# Editing a minibinder against serine acetyltransferase

The target is serine acetyltransferase from Gammaproteobacteria.

Target sequence: MKSKEVKSFLDGFSGDIKDYLFQDLDRWVEVLKCKKEDPFEFFYSTRQEFRSLIRYRAMIAQKKFSCANILGGIIKIHGGSSNVWVTNLFLSCSDIGPGLYIEHGFSTIVFAKSIGKNFYINQNVTIGTGRGGNPTIGDNVRVGANSVIIGNIFVADDVKVGAGAVLNFEVPKGSTVISQKCRVI

Starting binder: SEMEEFMRVARELIRVLDRFLKRHGIDLEDFVERMRDNLPDDEEILEVLKELAGDNETDKEDFERIERLMPELEEAYEELMEAAKNNN

Computed backbone of the complex, before any changes:
């Protein structure tokens, strides 16, 4: 489906979902410093993560979880070498606020109670079940590659989770969480 | 757990769908991407698979299993999303 057909399809949605999609687009324009005349077409044609985001929003808005969209989130097949499949980008959270930005998205699992606005997530991230359940994530949180966020914890607004960090405890608003650096011996 | 049940259903559906599509020279990833372009219409998917199966008994058996597994996957996914929201 061409980007203009997708835009026309999405314009048929009403209310909050259309507003979420505009804020998502604005966020991608800002993060990537895009200067294209038609940023929607540019991201849709060149960024698999943007297509996944659009499909996620549509699926939530329609409250229909089509098998194509579900399988598309978990199928990754090596180009012609084997039929090995792995998780690509799995968004198992029905309440993700507007301004969602996904950097790469490969092997990322999001299994959270809710996520606020302007969420920024990288590849190889696990957000999921741990002690007491699943995380709740506030606004403007950024999650670095290869990090883990688990358990029934609240990740406060403006928290930054550094690459490779494991967060299973609560931290103050605006905190930066980092992994322990390697030692030279 | 809800994730374990979801993954069990997904693996089985992927396995049956892949073997069905291979018999017809169709790559699974290409098929899934084409399906995603028809947001969200599982009925069209089933119509295509039913036509491919025709009168072939092996294909009919796989089609019937796919036809049962698709709503199971949707239900397992919905339960997984609800579990994430309400899990304590």
């Amino acid at each position: 489906m061409k980007s203009k057909e997708v835009k026309s399809f999405l314009d048929g949605f009403s209310g909050d979902i259309k507003d979420y999609l505009f804020q998502d687009l604005d966020r991608w324009v800002e993060v990537l410093k895009c200067k294209k005349e038609d940023p929607f077409e540019f991201f849709y044609s060149t960024r698999q993560e943007f297509r996944s985001l659009i499909r996620y929003r549509a699926m939530i808005a329609q409250k229909k979880f089509s098998c194509a969209n579900i399988l598309g989130g978990i199928i990754k097949i090596h180009g012609g070498s084997s039929n090995v499949w792995v998780t690509n980008l799995f968004l198992s959270c029905s309440d993700i606020g507007p301004g969602l930005y996904i950097e790469h998205g490969f092997s990322t699992i999001v299994f959270a109670k809710s996520i606020g606005k302007n969420f920024y997530i990288n590849q190889n991230v696990t957000i999921g079940t741990g002690r007491g359940g699943n995380p709740t994530i506030g606004d403007n949180v950024r999650v670095g590659a290869n990090s883990v966020i688990i358990g029934n914890i609240f990740v406060a607004d403006d928290v930054k989770v550094g690459a490779g960090a494991v967060l299973n405890f609560e931290v103050p608003k605006g905190s930066t969480v980092i992994s322990q650096k390697c030692r030279v011996i | 757990s809800e994730m374990e049940e979801f993954m069990r259903v997904a693996r089985e559906l992927i396995r049956v769908l892949d073997r069905f599509l291979k018999r017809h020279g169709i790559d699974l990833e290409d098929f899934v991407e084409r399906m995603r372009d028809n947001l969200p219409d599982d009925e069209e998917i089933l119509e295509v698979l039913k036509e491919l199966a025709g009168d072939n008994e092996t294909d009919k058996e796989d089609f019937e299993r796919i036809e049962r597994l698709m709503p199971e996957l949707e239900e397992a996914y919905e339960e997984l999303m609800e579990a994430a929201k309400n899990n304590n």

All structures and binding effects here are computed, and only experiments could confirm them.

## F6V, R36Q, L39Y and E74I

Q: Binder F6 touches target I70 and F90, R36 lies against target R55, L39 meets target F9 and R55, and E74 meets target F65 and C67. What do F6V, R36Q, L39Y and E74I do?

A: Predicted binding is stronger, and this candidate becomes the parent sequence. Binder Y39 reaches target M1, V6, F9, I54, R55 and A58, while Q36 removes a positive charge beside target R55. Binder I74 covers target F65, S66 and C67, and binder V6 only grazes target F90. Better nonpolar packing and less repulsion may both help, though no edit is isolated.

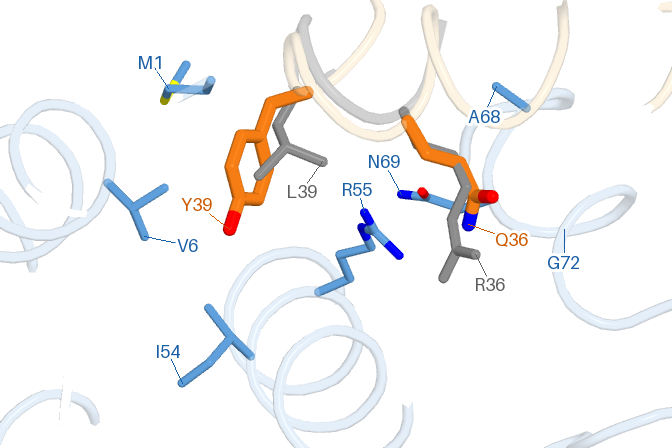
R36Q and L39Y near target M1, V6, R55 and A68, with old side chains gray, new ones orange and target residues blue. Here and below, any dashes link polar atoms that lie close in one sampled model; a bond that most other predictions lack is treated as absent in the text.

## V6Y, V32G, D37M and K85N

Q: Binder V6 grazes target F90, V32 rests on target L71, D37 forms a salt bridge with target R55, and K85 hydrogen-bonds to target S94. How do V6Y, V32G, D37M and K85N fare?

A: The candidate is predicted to bind far worse, with no reliable placement on the target. Methionine cannot form the salt bridge, and glycine may both leave a hole and loosen the second helix.

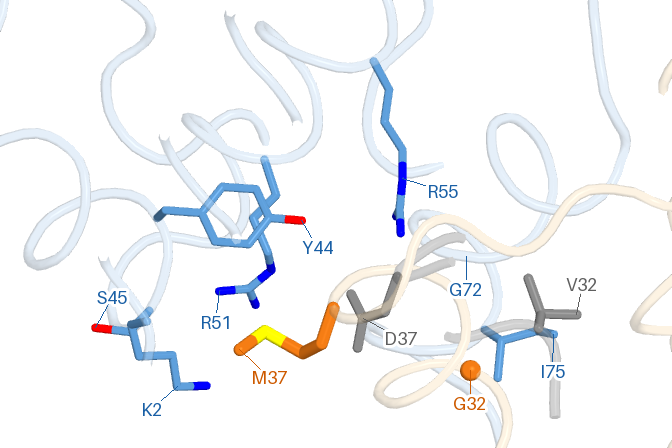
D37M and V32G near target Y44, R51, R55 and G72.

## A10G, V32A, I74Q and Y77L

Q: Binder A10 and V32 border target L71, while binder I74 and Y77 share target F65, with Y77 also touching target I70 and F90. What follows from A10G, V32A, I74Q and Y77L?

A: Predicted binding is much weaker, and the complex cannot be modelled with confidence. Each edit shrinks a side chain or makes it polar, probably leaving this hydrophobic surface poorly covered.

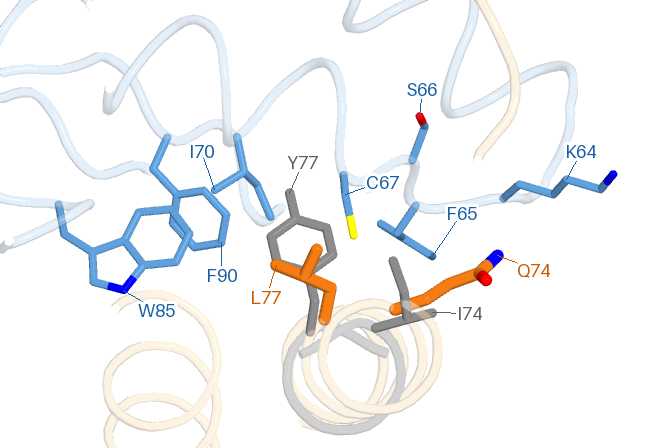
Y77L and I74Q near target F65, C67, I70 and F90.

## A10V and A84W

Q: Binder A10 brushes target L71 and I74, and A84 sits against target F111. What happens with the larger side chains of A10V and A84W?

A: Binding is predicted to be far weaker. Binder V10 settles against target L71 and I74, and W84 adds target T129, but binder M3 loses target F90 and L28 loses target W85. The extra bulk may displace the binder.

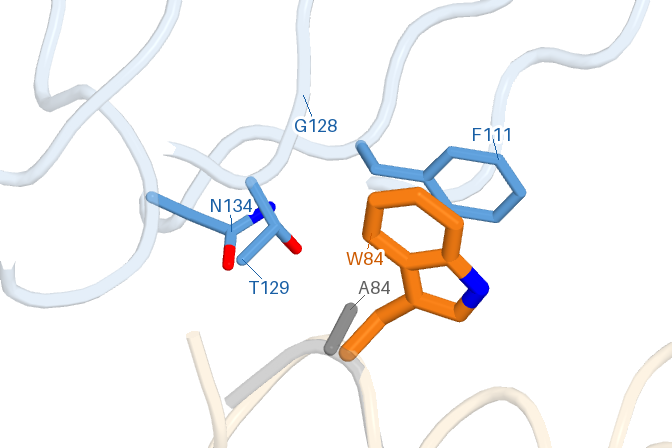
A84W near target F111 and T129, with the old binder overlaid on the new pose.

## L28I

Q: Binder L28, in the second helix, leans on target W85. Does L28I, a change of shape alone, matter?

A: It does: the candidate is predicted to bind better and becomes the parent sequence. I28 keeps the same partner, while binder V6 gains target F90 and M7 gains target V86 and T87. Binder K22 no longer sits near the like charge of target K76, though Y77 loses a hydrogen bond. Branching closer to the backbone may seat the helices better.

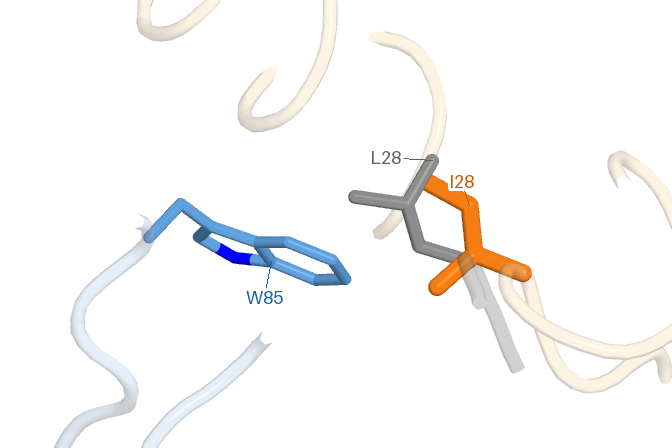
L28I beside target W85.

## K50E

Q: Binder K50, in the third helix, has no lasting contact with the target. What does the charge reversal K50E do?

A: Predicted binding is essentially unchanged, and the parent sequence stays. E50 also finds no partner, probably leaving it too far away for its charge to matter.

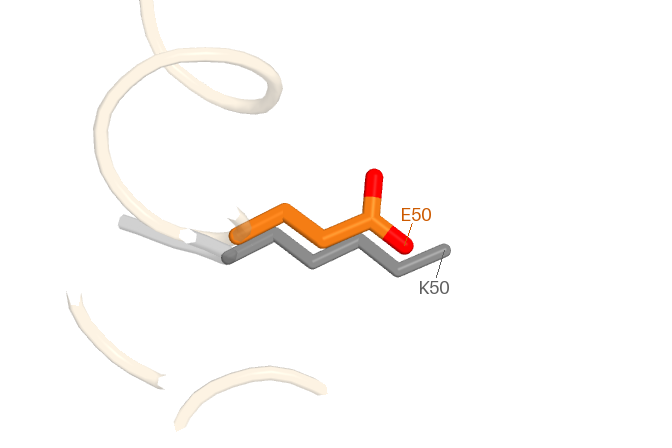
K50E, with no target residue near enough to draw.

## A10I and I28M

Q: Binder A10 skims target L71 and I74, and I28 rests on target W85. How do A10I and I28M compare?

A: This pair is predicted to bind worse. Binder I10 reaches target I74 and F90, but M28 leaves target W85. Binder M7 loses target V86 and T87, and R11 loses its hydrogen bond to the target W85 backbone. The new packing apparently cannot offset these losses.

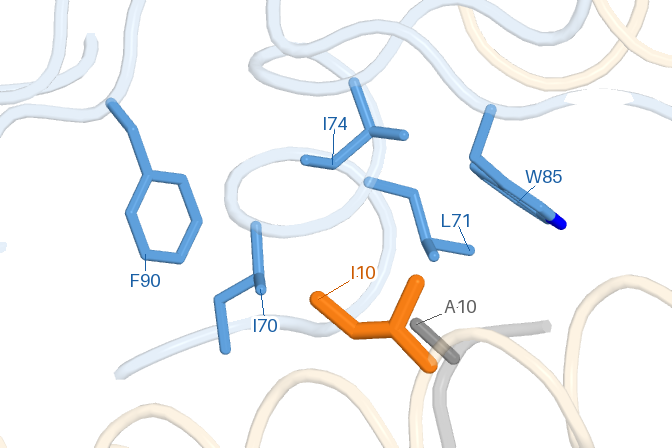
A10I near target L71, I74 and F90.

## I14R and Y39L

Q: Binder I14 touches target L71 and W85, and Y39 lies against target F9, R55 and A58. What comes of I14R and Y39L?

A: Predicted binding is weaker. Binder R14 keeps both partners but brings a charge to a nonpolar patch, while L39 touches only target M1 and R55. Either could cost, and binder M7 again loses target V86 and T87.

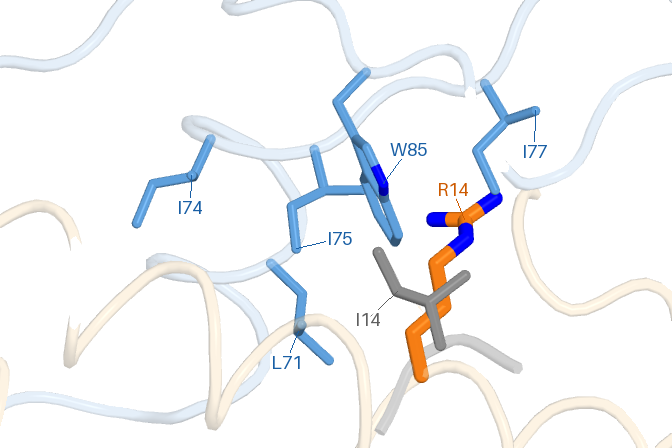
I14R near target L71, I74 and W85.

## D27T and Y39F

Q: Binder D27 is a loop residue without a steady partner, and Y39 contacts target F9, R55 and A58. What do D27T and Y39F change?

A: Predicted binding stays about level, so neither edit is kept. Binder T27 remains free, and F39 holds the same partners plus target M1 and V6. The ring appears to matter more than its hydroxyl.

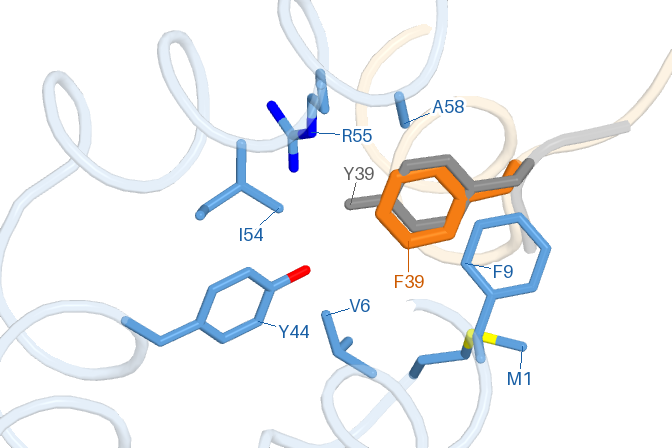
Y39F among target V6, F9, R55 and A58.

## E2H and P40A

Q: Binder E2 makes no regular target contact, and P40, in a loop, just brushes target S66. What is the effect of E2H and P40A?

A: Predicted binding is stronger, and both edits enter the parent sequence. Neither new residue gains a contact, so the local contacts do not explain the result. Elsewhere, binder E29 forms a salt bridge with target K76, perhaps through a small shift in pose.

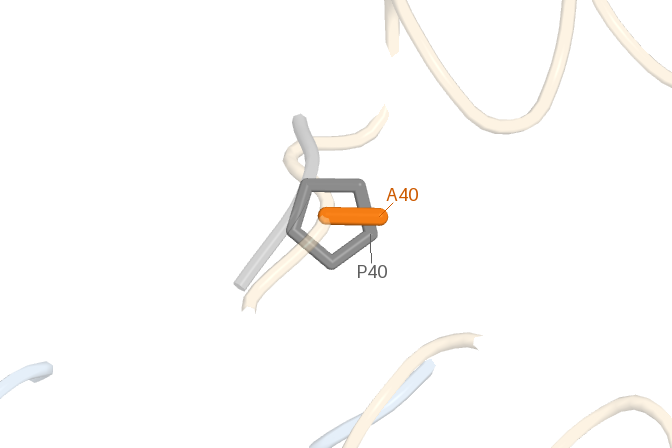
P40A, with no target residue close enough to show.

## E29V and N38K

Q: Binder E29 pairs with target K76 and touches target W85, while N38 grazes target M1. How do E29V and N38K fare?

A: The candidate is predicted to bind worse. Binder V29 hardly reaches target K76, and K38 still only grazes target M1. The lost salt bridge is a likely cause, although the added positive charge could contribute.

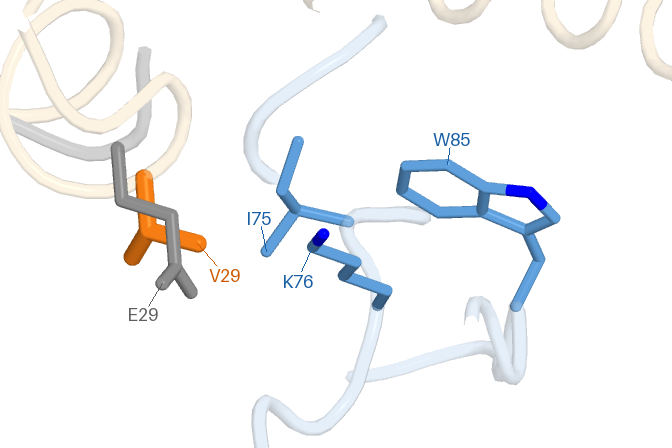
E29V near target K76 and W85.

## R11K, L73N, Y77K and L80M

Q: Binder R11 hydrogen-bonds to the target W85 backbone. In the fourth helix, L73 covers target C67, I70 and L71, Y77 covers target F65, I70 and F90, and L80 meets target S92 and F111. What about R11K, L73N, Y77K and L80M?

A: Predicted binding is far weaker. Binder K11 loses the hydrogen bond, N73 loses target L71, and K77 trades target F90 for a hydrogen bond to target S92. M80 picks up target F90, but polar groups at 73 and 77 probably suit this oily surface poorly.

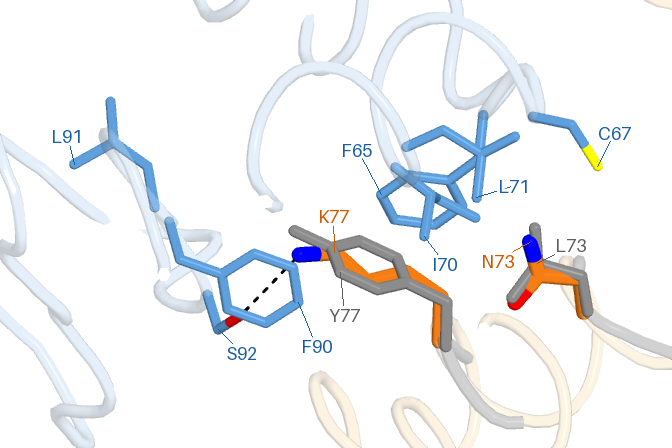
Y77K and L73N near target F65, I70, L71 and F90.

## L13F, I14V, D42Y and L80F

Q: Binder L13 touches target C67, I14 meets target L71 and W85, D42 hydrogen-bonds to the target C67 backbone, and L80 lies on target S92 and F111. What results from L13F, I14V, D42Y and L80F?

A: The candidate is predicted to bind much worse, and no dependable pose emerges. The new rings may crowd the interface, and tyrosine is unlikely to reproduce aspartate's short reach to the backbone.

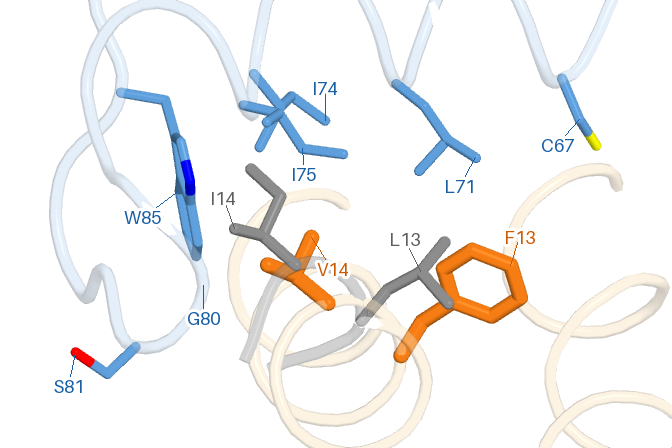
I14V and L13F near target C67, L71 and W85.

## R11K, Y39G, D41T and N87G

Q: Binder R11 and N87 hydrogen-bond to the backbone at target W85 and N134, respectively. Binder Y39 sits among target V6, F9, R55 and A58 and hydrogen-bonds to target Y44, while D41 pairs with target K64. What do R11K, Y39G, D41T and N87G do?

A: Predicted binding is much weaker. Binder G39 and T41 lose steady contact, and K11 and G87 only skim the target. Removing the ring, a salt bridge and hydrogen bonds together probably strips away too much support.

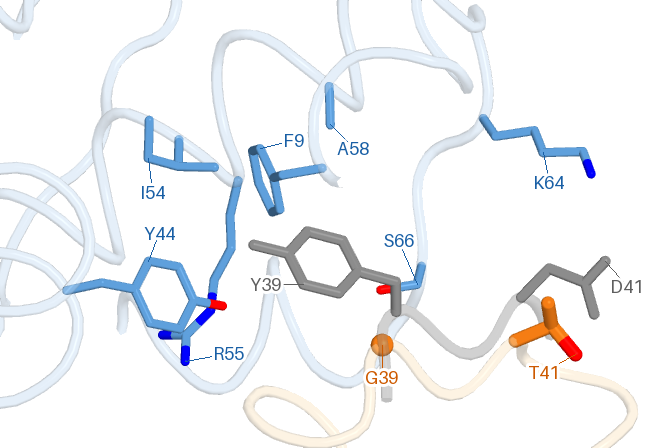
Y39G and D41T near target F9, R55, A58 and K64.

## L73S

Q: Binder L73 nestles against target C67, I70 and L71. What does L73S do on its own?

A: It is predicted to bind worse. Binder S73 loses target L71 and scarcely reaches the other two. This single edit suggests that the site needs nonpolar bulk, which serine cannot supply.

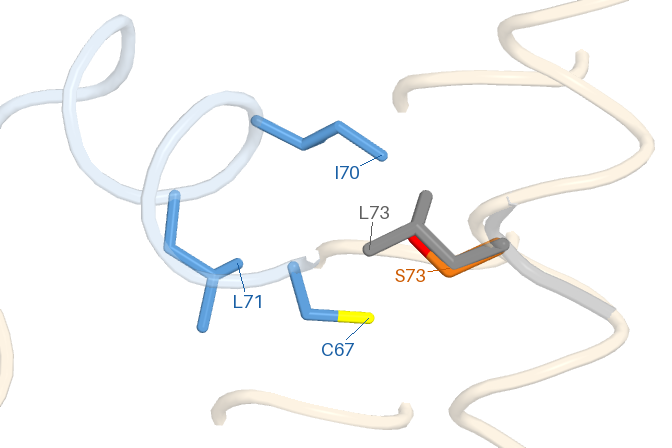
L73S beside target C67, I70 and L71.

## I28A, D37Y, E78D and L80N

Q: Binder I28 touches target W85, D37 pairs with target R55, E78 lies on target F65, and L80 meets target S92 and F111. How do I28A, D37Y, E78D and L80N fare?

A: Far weaker binding is predicted. Binder A28 loses its contact, Y37 exchanges the salt bridge for target Y44 and R51, and N80 gives up target F111 while hydrogen-bonding to target S92. D78 keeps its partner. The new contacts seem poor substitutes for those lost.

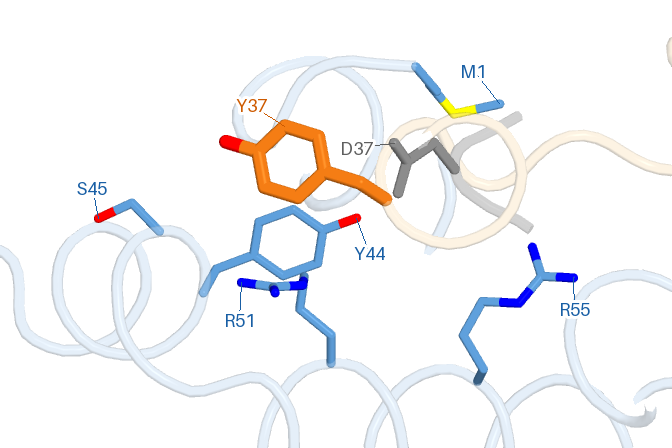
D37Y near target Y44, R51 and R55.

## I28V, M35L, N38D and N88H

Q: Binder I28 rests on target W85, M35 and N38 graze target A68 and M1, and N88 has no steady partner. What comes of I28V, M35L, N38D and N88H?

A: Predicted binding is about the same, and the parent sequence stands. Binder V28, branched like isoleucine, keeps target W85, while L35 and D38 remain peripheral. H88 reaches target G132 and G133, with no evident net benefit.

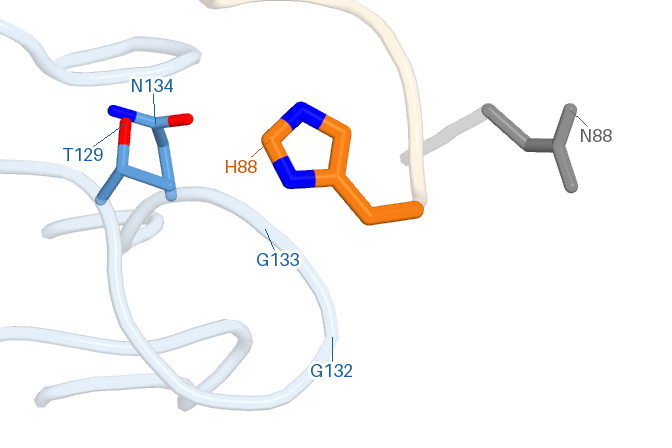
N88H near target G132 and G133, with the old binder overlaid on the new pose.

## The resulting design

The best design carries E2H, F6V, L28I, R36Q, L39Y, P40A and E74I. It has a confidently modelled interface and is predicted to bind far better than the starting binder.

Final sequence: SHMEEVMRVARELIRVLDRFLKRHGIDIEDFVERMQDNYADDEEILEVLKELAGDNETDKEDFERIERLMPELIEAYEELMEAAKNNN

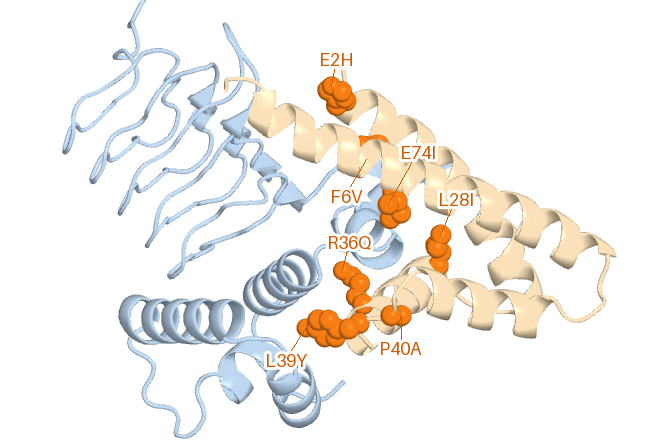
The whole final complex, with the target pale blue, the binder pale orange and side chains changed from the start as orange spheres.

## What this target wants

The predictions favor close nonpolar packing across the target surface formed by F65, C67, I70, L71, F90 and F111. The binder's fourth helix supplies much of it through L73, I74, Y77, L80 and M81, with the clearest evidence for L73. Around target W85, they favor hydrophobic binder M7 and I14, with isoleucine or perhaps valine at 28. Binder position 39 suits an aromatic ring, either tyrosine or phenylalanine, against target F9, R55 and A58.

Around this core, the predictions favor acidic binder E29, D37 and D41 facing target K76, R55 and K64, and a neutral residue at binder position 36. Binder R11 and D42 provide hydrogen bonds to the target backbone.

Avoid small or polar replacements in the hydrophobic core, and be wary of replacing the binder's alanines at 10 and 84, where added contacts come with weaker predicted binding. Most of these preferences rest on combined edits, so each is less certain individually.